# Designing a minibinder against an archaeal KEOPS complex subunit

The target is a KEOPS complex subunit from Archaea.

Target sequence: MGEQEYEVEITHEGEEEVLRKFLAAMPNFGDNGSKIVAEISNNILRIKITAGDIKTIRSLGDKVMVAMAEIEDSL

Starting binder: QSLLRVTQRENSNLTFRLRFRADPPPARAVITVTEDGRPLLTKELDPRGSNEVELELVAGRTYEIEFEVEMEDGEVDRATWRYRVVAQ

All structures and binding outcomes here are predicted by computation rather than measured.

## The helix face and the strand edge

The first design makes the replacements Q1E+A79K in the starting binder. Loop residue Q1 hydrogen-bonds to target R58, and strand residue A79 rests against target I54. With Q1E+A79K, predicted binding comes out much weaker than for the start. No reliable pose emerges; lysine may be unwelcome near target K55, though either replacement could be responsible.

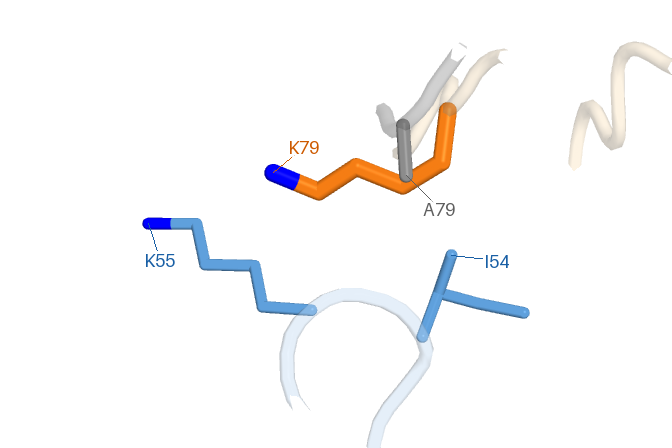
A79K beside target I54 and K55, with the old side chain gray, the new one orange and target residues blue. Throughout, dashed lines are the polar contacts of just the one model drawn; the text counts only contacts that most of the models share.

D77Y replaces a binder aspartate that also lies against target I54. The result is predicted to be a looser binder than the start. Its placement is uncertain, leaving no contacts to explain the loss.

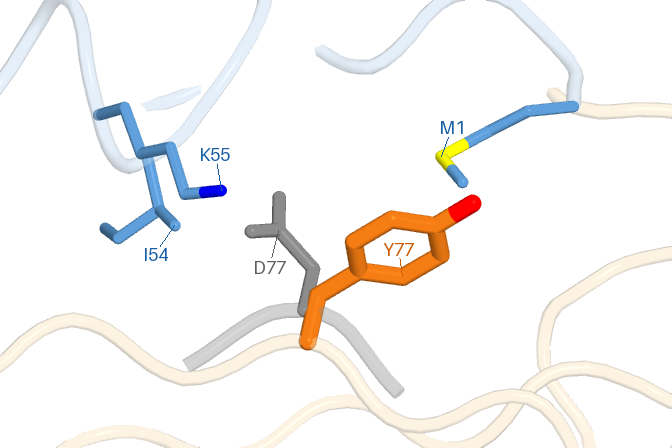
D77Y laid onto the earlier pose, near target M1, I54 and K55.

R17D+R21L alters the binder strand that pairs with the target's sheet. R17 forms salt bridges with target E7 and E9, and R21 with target E5. Predicted binding worsens sharply, and the model cannot settle on a complex. Removing two positive charges and adding a negative one probably suits this acidic edge poorly.

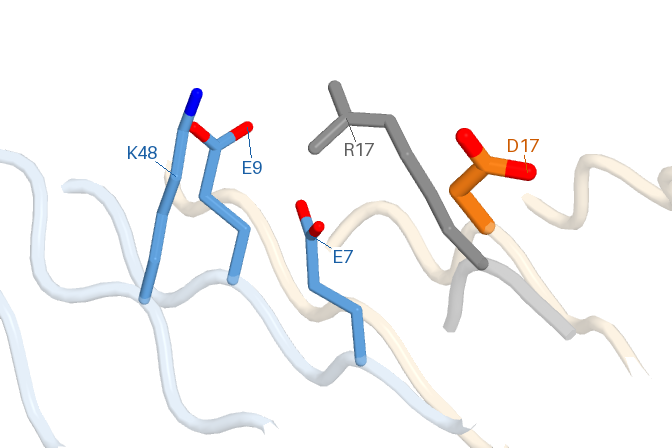
R17D laid onto the earlier pose, near target E7, E9 and K48.

R17H+W81D changes the same arginine and the binder tryptophan lying against target helix residues I57 and R58. The variant greatly reduces predicted binding. It has no dependable pose, plausibly because histidine is mostly neutral and aspartate cannot cover a nonpolar surface. The starting binder remains the running best.

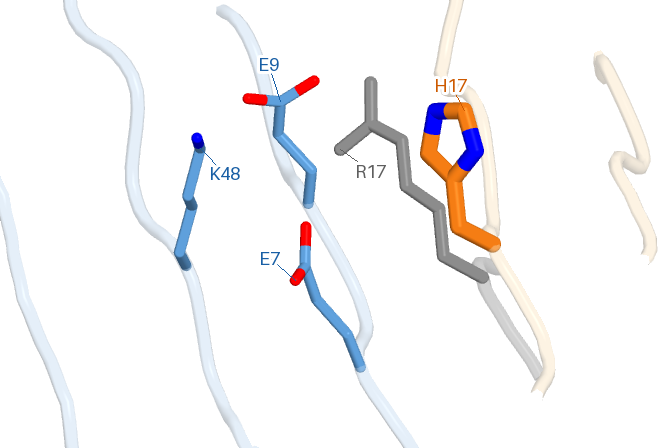
R17H laid onto the earlier pose, near target E7, E9 and K48.

L4V+E75S replaces two binder strand residues, neither in steady contact with the target. Introducing the pair brings a large improvement in predicted binding, and it becomes the running best. V4 now nestles against target D62, M65 and V66, while S75 stays out of contact. The strand pairing also slides by two residues, so that binder N13 pairs with target E13 instead of T11. The compact valine may let the binder seat better, but its effect is not isolated.

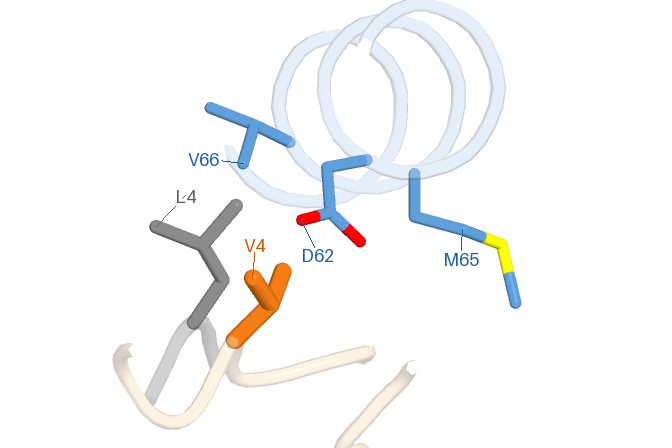
L4V beside target D62, M65 and V66.

## Along the paired strands

N13R replaces a binder asparagine that hydrogen-bonds to target E13 through both backbone and side chain. With N13R, predicted binding comes out stronger than for the running best, and the replacement is carried forward. Arginine keeps only the backbone bond and forms no salt bridge, so the contacts do not explain the gain.

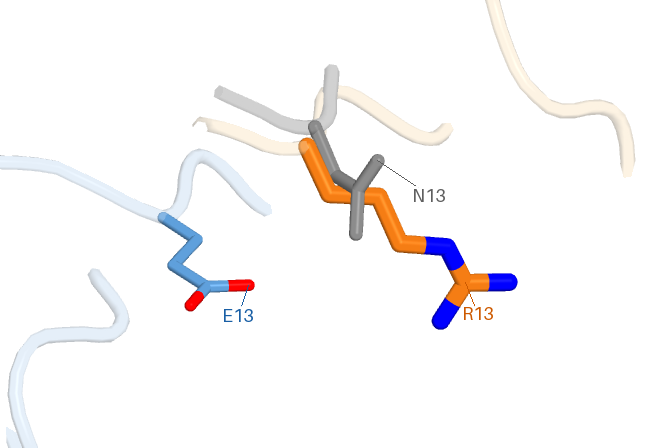
N13R beside target E13.

Next comes R5N+S12R+R17E. Binder R5 forms a salt bridge with target D73, S12 bonds to the backbone of target E13, and R17 bridges target E7 and E9. The resulting binder is predicted to be far looser than the running best. R12 gains a salt bridge to target E72, but N5 and E17 only graze the target, and several backbone bonds between the strands disappear. Repulsion between E17 and the acidic edge is a likely contributor.

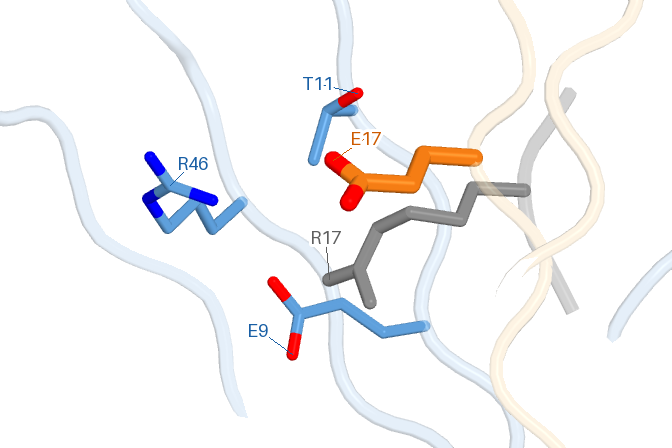
R17E near target E9, T11 and R46, with the old binder laid onto the new pose.

## Between the target's sheet and helix

W81H changes a binder residue that now touches target V8, I57, R58 and G61 and hydrogen-bonds to the backbone of R58. Predicted binding worsens greatly, with no trustworthy pose. This single replacement shows that position 81 matters in its own right. Glycine leaves a hollow on a helix surface, and histidine is probably too small and polar to fill it as tryptophan does.

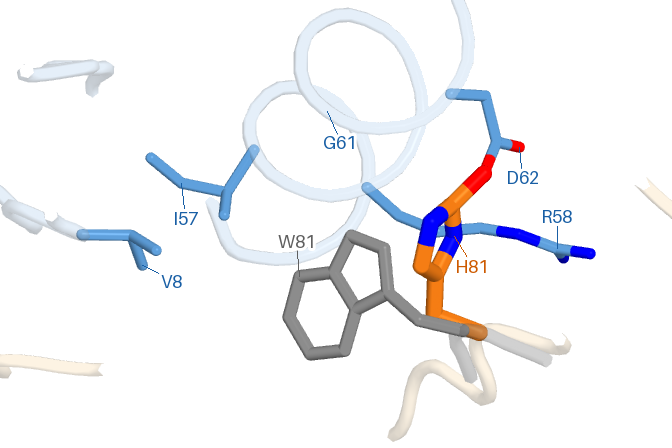
W81H among target V8, I57, R58, G61 and D62.

V4K+L14Q+A79Q replaces three nonpolar binder residues: V4 against target M65 and V66, L14 against target H12, and A79 against target I54 and R58. The variant reduces predicted binding substantially. The pose shifts, K4 loses steady contact and Q14 merely brushes the target, although Q79 still reaches the helix. The links from binder Q1 to target R58 and from R5 to D73 also vanish. Longer polar side chains may unseat the binder, but the blame cannot be divided.

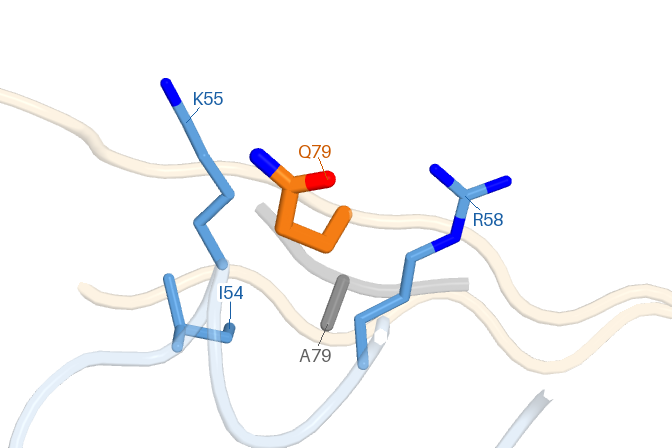
A79Q beside target I54, K55 and R58.

L14Y+W81Y puts tyrosine in place of the binder leucine on target H12 and the tryptophan spanning sheet and helix. What follows is a steep decline in predicted binding. Y14 adds contact with target M68, but Y81 retains only R58 and loses the backbone hydrogen bond. A single aromatic ring seems unable to substitute for tryptophan's two.

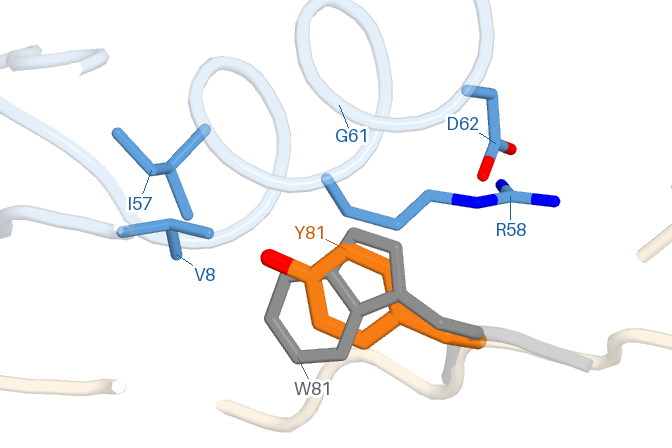
W81Y among target V8, I57, R58, G61 and D62.

T15I+W81L changes the tryptophan together with binder T15, which bonds to target T11 through backbone and side chain. With this pair, predicted binding comes out much weaker than for the running best. The binder shifts, I15 pairs with target E9 instead, and L81 touches only R58. Nonpolar character alone appears insufficient at 81, though the lost threonine bond may also count.

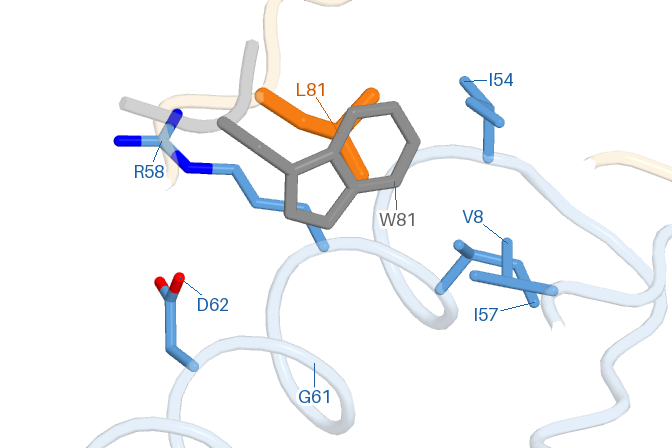
W81L among target V8, I54, I57, R58, G61 and D62.

## Around the rim

In T7V+Q8L+M71W, binder T7 lies against target E72, Q8 has no steady partner, and M71 barely reaches target Q4. The result is predicted to be a tighter binder and becomes the running best. V7 keeps the E72 contact, L8 meets target H12, and W71 settles against Q4. Additional buried surface at both ends of the interface is a plausible reason, with no single replacement shown to be responsible.

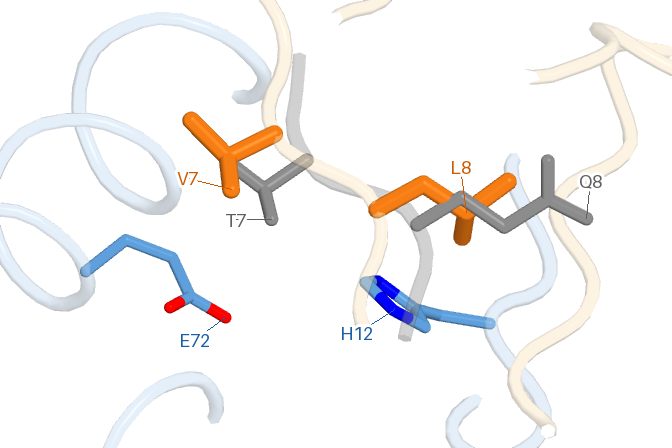
T7V and Q8L beside target H12 and E72.

A22N+Y83I replaces a binder alanine that skims target E3 and Q4 and a tyrosine resting on target M65. Predicted binding worsens. N22 gains contact with Q4 and a hydrogen bond to target Y6, while I83 still touches M65. The contacts offer no clear cause, a reminder that an added hydrogen bond does not guarantee improvement.

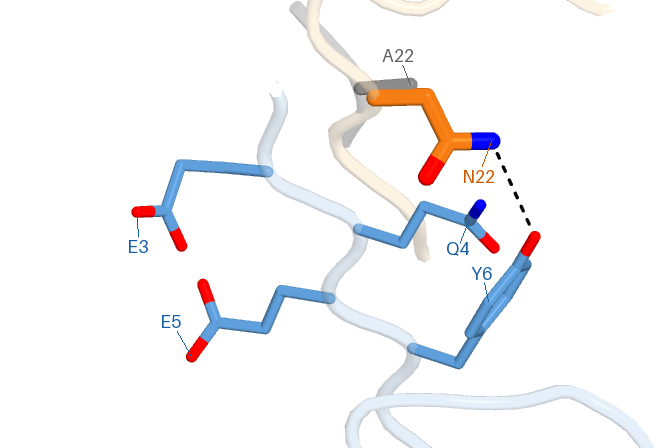
A22N near target E3, Q4, E5 and Y6.

## Across the sheet and its edge

L14Y+D23K+W81F changes binder L14 on target H12, D23 in backbone pairing with target E3, and W81 in its hollow. The variant reduces predicted binding by a wide margin. Y14 reaches more of the target, including I10, M65 and M68, and K23 keeps the pairing. F81 holds V8, I57 and R58 but loses G61 and the hydrogen bond. This again suggests a need for tryptophan's size and ring NH, although Y14 has now appeared in two poorer designs and may contribute.

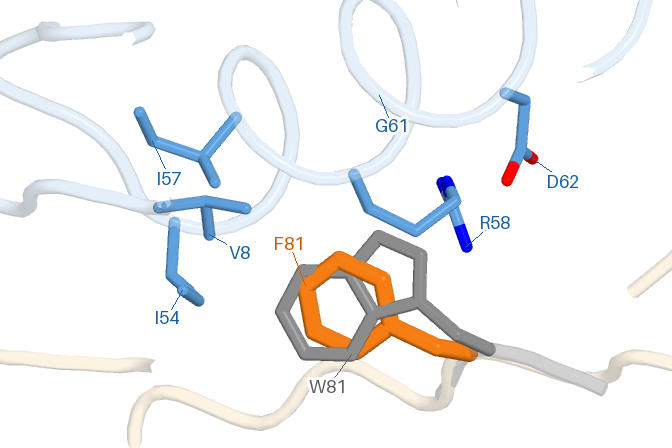
W81F among target V8, I54, I57, R58, G61 and D62.

R5K+R13N+Y83F makes two conservative swaps and a reversion. Binder R5 bridges to target D73, R13 pairs with target E13, and Y83 rests on target M65. Introducing them brings a decline in predicted binding. F83 keeps its contact and N13 regains its side-chain bond, but K5 loses the salt bridge, perhaps for lack of arginine's reach. The reversion undoes an earlier gain and could itself account for the drop.

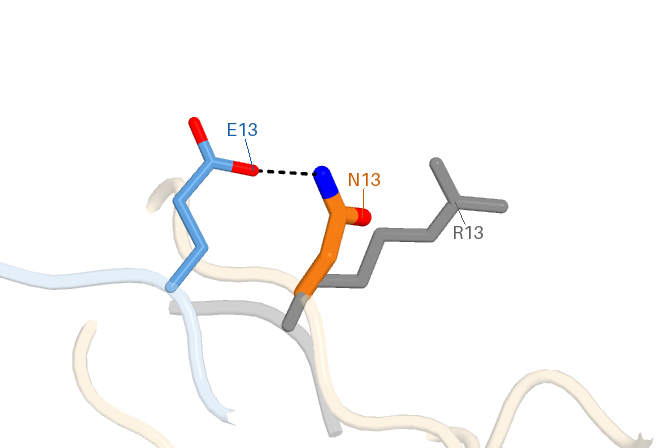
R13N beside target E13.

Q1H+L14E+T15L alters the binder's contacts with target R58, H12 and T11, respectively. With these replacements, predicted binding comes out about equal to the running best, which stays in place. H1 hardly touches R58, whereas E14 hydrogen-bonds to H12 and lies against target I10 and M65. L15 keeps the backbone pairing with T11. Gains and losses may cancel, or these positions may simply be tolerant.

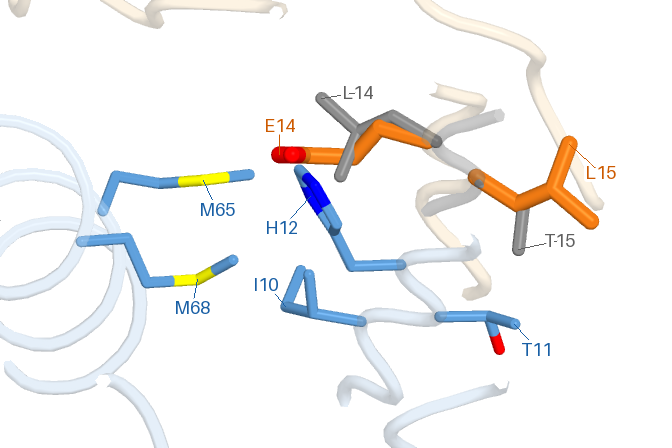
L14E and T15L near target I10, T11, H12, M65 and M68.

R13T replaces the binder arginine whose backbone pairs with target E13. The result is predicted to bind about as tightly as the running best and is not carried forward. T13 keeps the pairing and adds a side-chain hydrogen bond. Positive charge therefore seems unnecessary here; arginine and threonine may both suit a strand better than asparagine does.

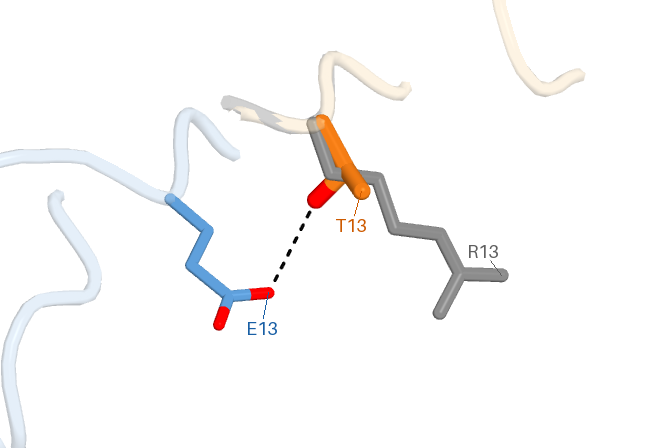
R13T beside target E13.

## What this target wants from a binder

The overall best design carries L4V+T7V+Q8L+N13R+M71W+E75S. It has a confidently modelled interface and is predicted to bind far better than the start.

Final binder: QSLVRVVLRENSRLTFRLRFRADPPPARAVITVTEDGRPLLTKELDPRGSNEVELELVAGRTYEIEFEVEWEDGSVDRATWRYRVVAQ

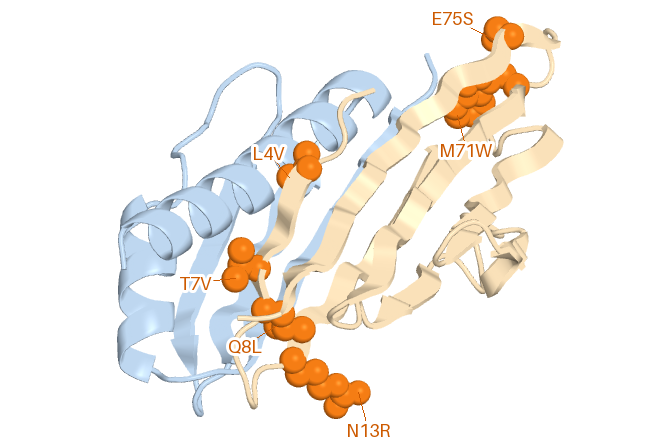
The final complex, with the target pale blue, the binder pale orange and side chains that differ from the start as orange spheres.

The predictions favor a binder strand, residues 13 to 23, paired along target E3 to E13. Arginines at binder 17 and 21 complement target E5, E7 and E9, while R5 and R9 meet target D73 and E72 on the helix. Position 13 accepts arginine or threonine, and 14 and 15 allow some variation.

The clearest preference is for tryptophan at binder 81, covering target V8, I57, R58 and G61. Around it, the favored design has small nonpolar residues at 4 and 79 against the helix, and aromatics at 16, 20, 67 and 83 on target V8, Y6 and M65. V7, L8 and W71 extend the rim and are supported as a group.

The predictions argue against smaller residues at 81 and tyrosine at 77. Less certainly, because these changes came with others, they discourage acidic residues at 17, giving up R5, and long polar side chains at 4 or 79.